The starting design is a minibinder that lays two helices across a mostly helical face of its target, a TrmB N-terminal domain-containing transcription regulator.

Target sequence: MKDYCAVWTRTLKTLYNLTDNDAKVFNTLCNECEATVESIAELLHKDRSVVQKSIKKLMDHGLVVRDSIVCEKGRYYVYRLPSQTKLRKQVLSRLRTFNQEVKNVLDILNRNT

Starting binder sequence: EKDRKKKEKKEKILSKKLKQFEKIRKKMNEIEPELAELVEKLDKNGDDDEEEREFEELLEEAEEIPEVFFMILAFAVNIIESMM

Computed backbone of the complex, before any changes:
Amino acid sequence: MKDYCAVWTRTLKTLYNLTDNDAKVFNTLCNECEATVESIAELLHKDRSVVQKSIKKLMDHGLVVRDSIVCEKGRYYVYRLPSQTKLRKQVLSRLRTFNQEVKNVLDILNRNT
Amino acid sequence: EKDRKKKEKKEKILSKKLKQFEKIRKKMNEIEPELAELVEKLDKNGDDDEEEREFEELLEEAEEIPEVFFMILAFAVNIIESMM
Repeated sequence: MKDYCAVWTRTLKTLYNLTDNDAKVFNTLCNECEATVESIAELLHKDRSVVQKSIKKLMDHGLVVRDSIVCEKGRYYVYRLPSQTKLRKQVLSRLRTFNQEVKNVLDILNRNT
Repeated sequence: EKDRKKKEKKEKILSKKLKQFEKIRKKMNEIEPELAELVEKLDKNGDDDEEEREFEELLEEAEEIPEVFFMILAFAVNIIESMM
């Protein structure tokens, strides 16, 4: 639902330092379950290349996965979110990493001041 | 003289911000175990609306960590550049 997707989109935008375009692509996939680059670009009224750049970044973070669909005329890709279980675990792991990095930086700054 | 006072002012600001950041990190250390427990419960039990709502509420409280981290990095870079 939009409330579910809105909460997750806002939170992930902060946790992963996403751009507005990245967040809109994630939110689209959350609401549509799966989509092609062409479909996302149409829904968001954006160039295909902008959407592809955001999809690549989201995939690099593990927030989007790609499936290859083989049909009579060839092959195309659809994109979707990982399972809710995997997203929750990824978010927990991200928070643990940030907490540790914050501690590491603070320790360095305190020692050097 | 002027350089010394400018450096001292920056160090006071950094020290004040570091105390603020440590307080936020301590809060996250309190929240993280609760989030981890909810992740496990939701993984095992499936859809429980109360547990999912609780997870989302804790996640919203925890989103301050990335903001704190980026603020600390910005201040650290600024301090290091001013010392070079």

The binder's first helix follows the target from Leu109 back to Thr85, while its second covers target Trp8, Leu15 and Phe98. All structures and changes in binding described here are computed, not measured.

What do leucine 42 to alanine and glutamate 56 to glutamine together do to the binder's predicted affinity? They lower it. First-helix Leu42 rests against target Arg88, and second-helix Glu56 against target Val7. The variant has no reliable modelled placement, and neither mutation can be blamed alone.

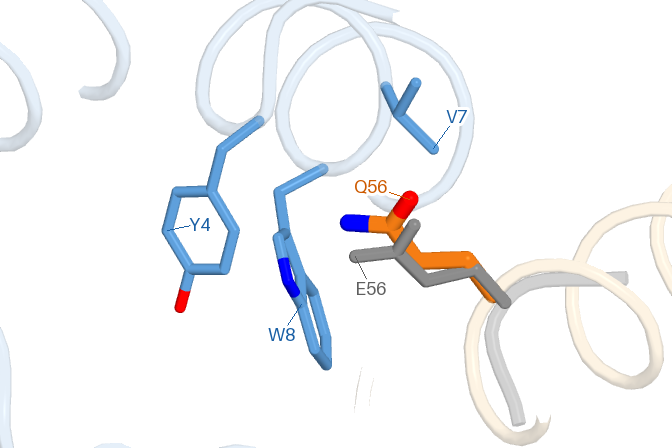
Glutamate 56 to glutamine near target Tyr4, Val7 and Trp8, with the old side chain gray, the new one orange and target residues blue. These views use one predicted model apiece and draw its polar contacts as dashes; only those that persist from model to model count as bonds in the text.

Does aspartate 43 to proline weaken or strengthen predicted binding? It weakens it greatly, leaving the docking uncertain. First-helix Asp43 touches target Thr85 and forms a salt bridge with target Lys89. Proline lacks the charge and may also distort the helix.

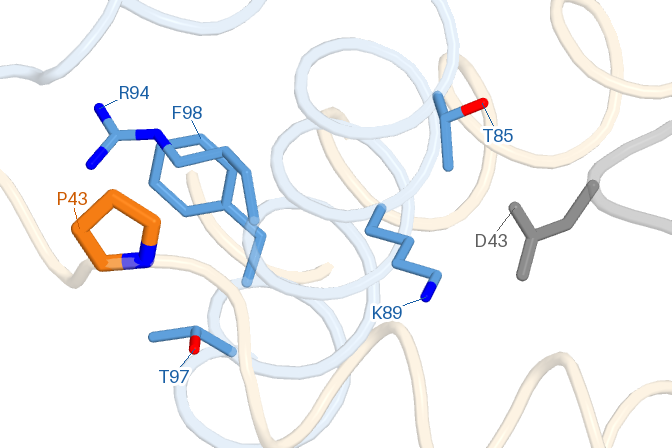
Aspartate 43 to proline, overlaid on the parent pose near target Thr85 and Lys89.

Is leucine 42 to aspartate a gain or a loss for predicted binding? Seemingly a loss, with no dependable pose. An acid might be expected to suit target Arg88, but this result, like the alanine-containing variant, suggests that leucine's greasy bulk serves better against the arginine's long side chain.

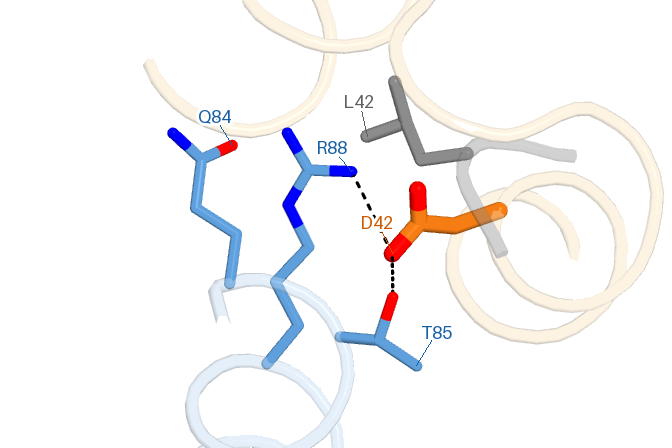
Leucine 42 to aspartate near target Gln84, Thr85 and Arg88.

Imagine a variant differing only by glutamate 56 to histidine: how does its predicted affinity compare? It is much higher. Where Glu56 meets target Val7, His56 lies against target Tyr4 and Trp8, and binder Glu52 now reaches Tyr4 too. A flat ring probably complements this aromatic patch. This variant becomes the parent sequence, on which further mutations are made.

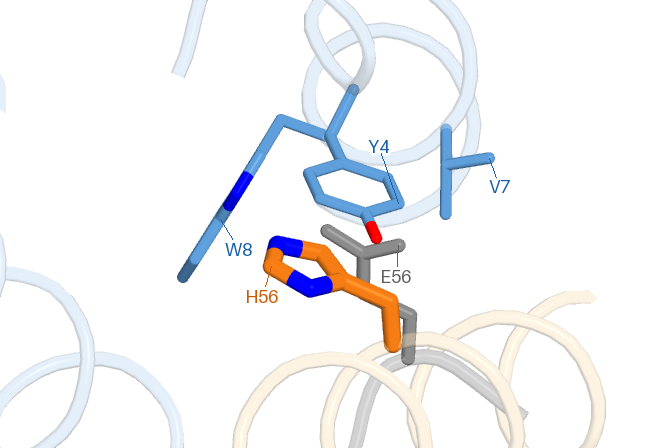
Glutamate 56 to histidine beside target Tyr4, Val7 and Trp8.

Is leucine 18 to aspartate an upgrade for predicted binding? No, it is a large downgrade, with no trustworthy placement. First-helix Leu18 packs against target Leu109, and putting a charge against that nonpolar surface is probably costly.

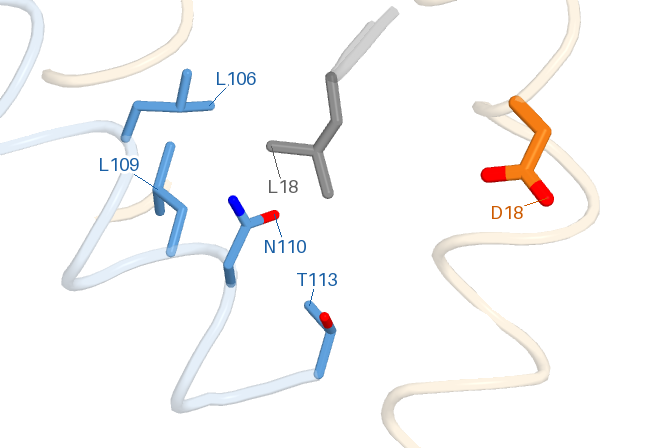
Leucine 18 to aspartate, overlaid on the parent pose near target Leu106 and Leu109.

What does glutamate 32 to alanine do to predicted affinity? It lowers it sharply, and the pose becomes uncertain. First-helix Glu32 lies along target Arg96 and forms a salt bridge with it. Alanine offers neither the length nor the charge.

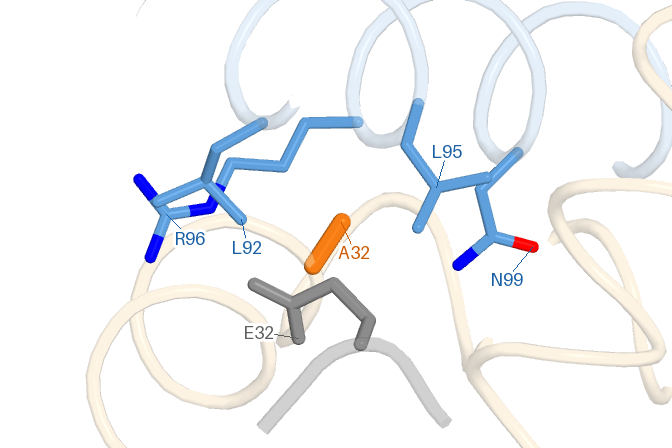
Glutamate 32 to alanine, overlaid on the parent pose near target Leu92 and Arg96.

Does glutamate 32 to aspartate weaken or strengthen modelled binding? It weakens it greatly, again without a credible pose. The charge survives but the side chain is a carbon shorter, suggesting that reach to target Arg96 matters too.

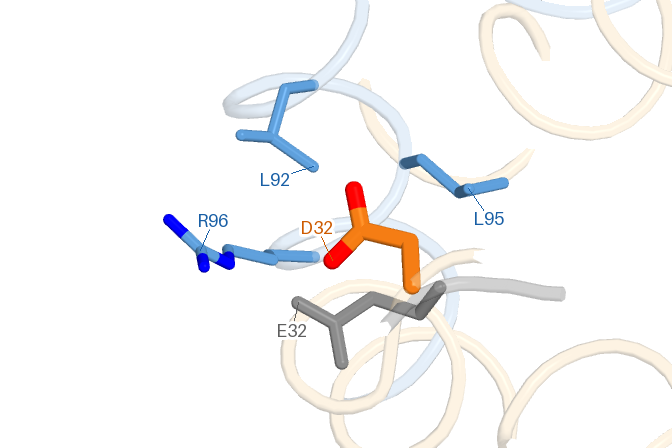
Glutamate 32 to aspartate, overlaid on the parent pose near target Leu95 and Arg96.

Is glutamate 32 to histidine a predicted gain or loss? Seemingly a large loss, and the docking is unresolved. Histidine brings bulk without negative charge. Together, the substitutions here imply that target Arg96 needs a partner both long and acidic.

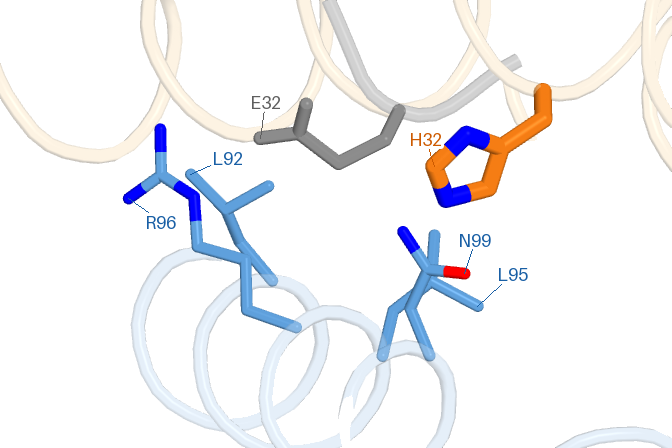
Glutamate 32 to histidine, overlaid on the parent pose near target Arg96 and Asn99.

Suppose only glutamate 22 to proline separates a variant from the parent sequence: how does its predicted affinity compare? It is far lower, with no reliable pose. Glu22 only grazes target Leu106, so the likelier cause is proline breaking the backbone hydrogen bonding of the first helix.

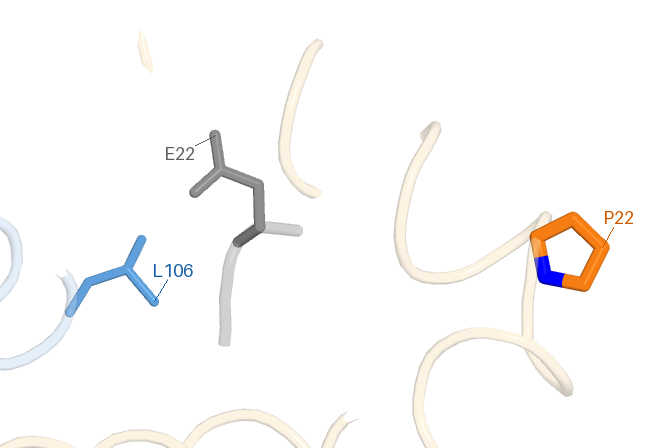
Glutamate 22 to proline, overlaid on the parent pose near target Leu106.

Is asparagine 29 to arginine an upgrade for predicted binding? No, it is a downgrade. First-helix Asn29 hydrogen-bonds to target Asn99, which arginine merely brushes. Binder Asp47 gains a salt bridge to target Arg88, but binder Val39 loses target Lys89. The short amide seems the better fit.

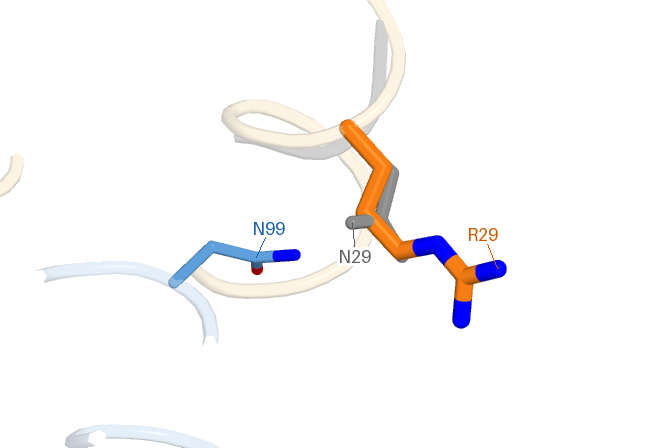
Asparagine 29 to arginine beside target Asn99.

What does proline 66 to isoleucine do to predicted affinity? It raises it. Both residues sit in the second helix against target Thr14, Leu15 and Phe98, so isoleucine may fill this largely nonpolar spot better or steady the helix. Elsewhere, the binder's loop residue Asp47 bonds with target Gln84 and Arg88, and binder Glu63 hydrogen-bonds to target Thr14, though binder Ala76 leaves target Leu109. The parent sequence now carries His56 and Ile66.

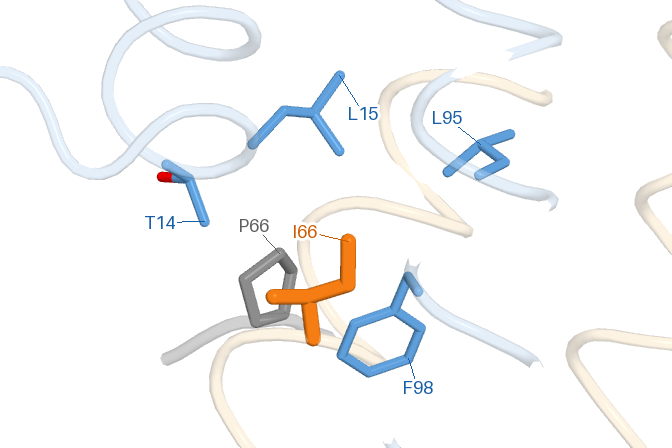
Proline 66 to isoleucine among target Thr14, Leu15, Leu95 and Phe98.

Do arginine 25 to glutamate and glutamate 52 to aspartate together weaken or strengthen predicted binding? Neither; it holds about steady. First-helix residue 25 keeps target Val102 while trading Lys103 for Leu106. Second-helix residue 52 loses target Tyr4 but keeps its salt bridge to Arg88. The mutations may be individually harmless or may offset each other, and neither is retained.

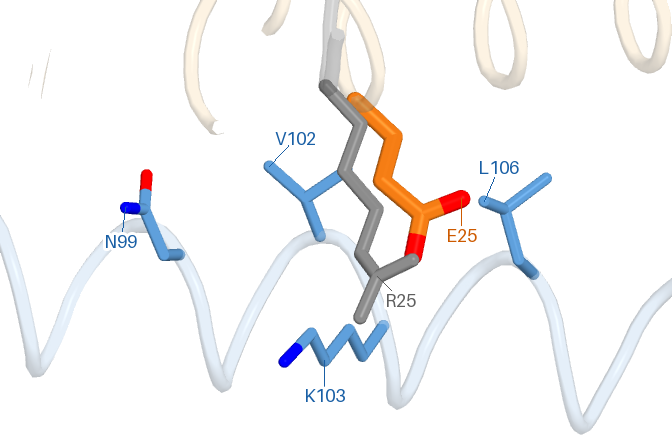
Arginine 25 to glutamate near target Val102, Lys103 and Leu106.

Is glutamate 22 to glutamine, paired with glutamate 63 to alanine, a predicted gain or loss? Seemingly a gain. Gln22 settles against target Leu106, which Glu22 hardly reaches, and a neutral side chain may suit that leucine better. In the second helix, Ala63 still touches target Thr14 but gives up Glu63's hydrogen bond to it, its contact with Thr11 and its salt bridge with Arg10. Binder Leu35 also gains target Leu92. The credit cannot be divided, and both mutations join the parent sequence.

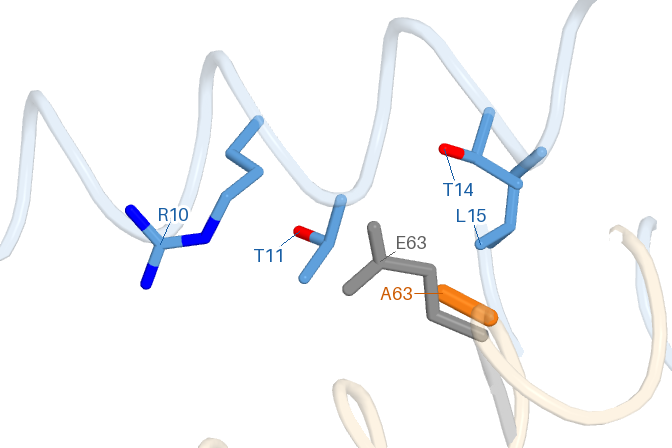
Glutamate 63 to alanine near target Arg10, Thr11 and Thr14.

Picture the parent sequence with just glutamate 60 to threonine: how does its predicted affinity compare? It is roughly unchanged. Second-helix Glu60 contacts target Val7 and Thr11 and pairs with Arg10, whereas threonine only skims Val7 and Thr11. The salt bridge appears dispensable, perhaps because water competes for it. The parent sequence keeps Glu60.

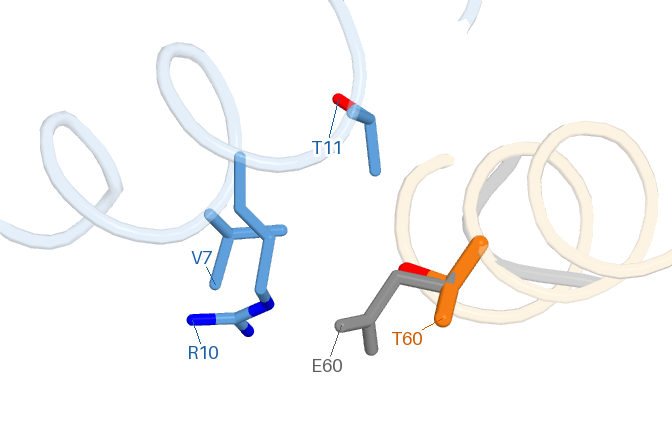
Glutamate 60 to threonine near target Val7, Arg10 and Thr11.

Is alanine 62 to methionine an upgrade for predicted binding? No, it is a downgrade. Second-helix Ala62 touches target Leu95, and methionine reaches Leu15 as well. However, binder Leu35 loses target Leu95, binder Glu32 shifts from target Leu92 to Leu95, and binder Glu60 loses target Thr11. The extra bulk may crowd the interface.

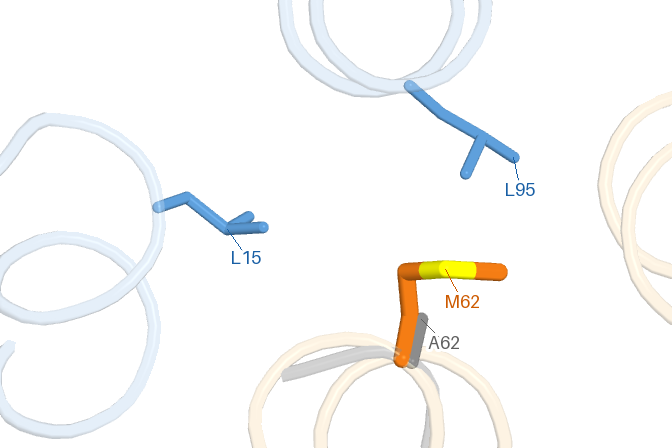
Alanine 62 to methionine near target Leu15 and Leu95.

What does glutamate 67 to leucine do to predicted affinity? Nothing meaningful. Either residue rests on target Thr14 from the second helix, suggesting little preference for charge or grease here. The mutation is not kept.

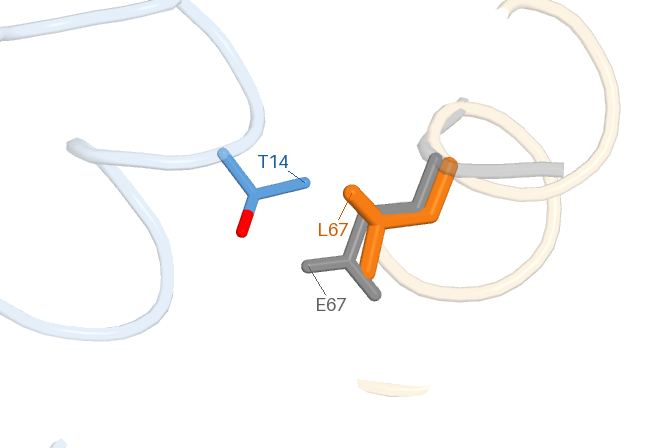
Glutamate 67 to leucine beside target Thr14.

The best design carries Gln22, His56, Ala63 and Ile66. It has a confidently modelled interface and is predicted to bind far better than the starting design.

Final binder sequence: EKDRKKKEKKEKILSKKLKQFQKIRKKMNEIEPELAELVEKLDKNGDDDEEEREFHELLEEAAEIIEVFFMILAFAVNIIESMM

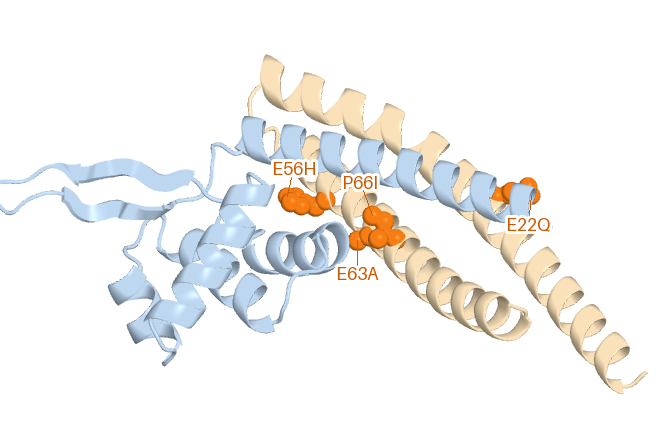
The final complex, with the target pale blue, the binder pale orange and side chains that differ from the start as orange spheres.

The predictions favor a nonpolar core supported by well-placed acids. Binder Leu18 covers target Leu106 and Leu109, Ile66 meets target Phe98, and Leu42 lies along target Arg88. Binder Phe21, Phe55, Leu59 and Phe69 also line the interface, though their importance is untested. Target Tyr4 and Trp8 appear to welcome histidine's ring at binder position 56. Target Arg96 favors glutamate specifically at position 32, Lys89 pairs with aspartate at 43, and Asn99 prefers asparagine to arginine at 29. Glutamine at 22 and alanine at 63 are favored as a pair, while positions 60 and 67 seem tolerant. The predictions argue against proline at the helical positions 22, 43 and 66, aspartate in place of the leucines at 18 and 42, and a side chain as bulky as methionine at 62.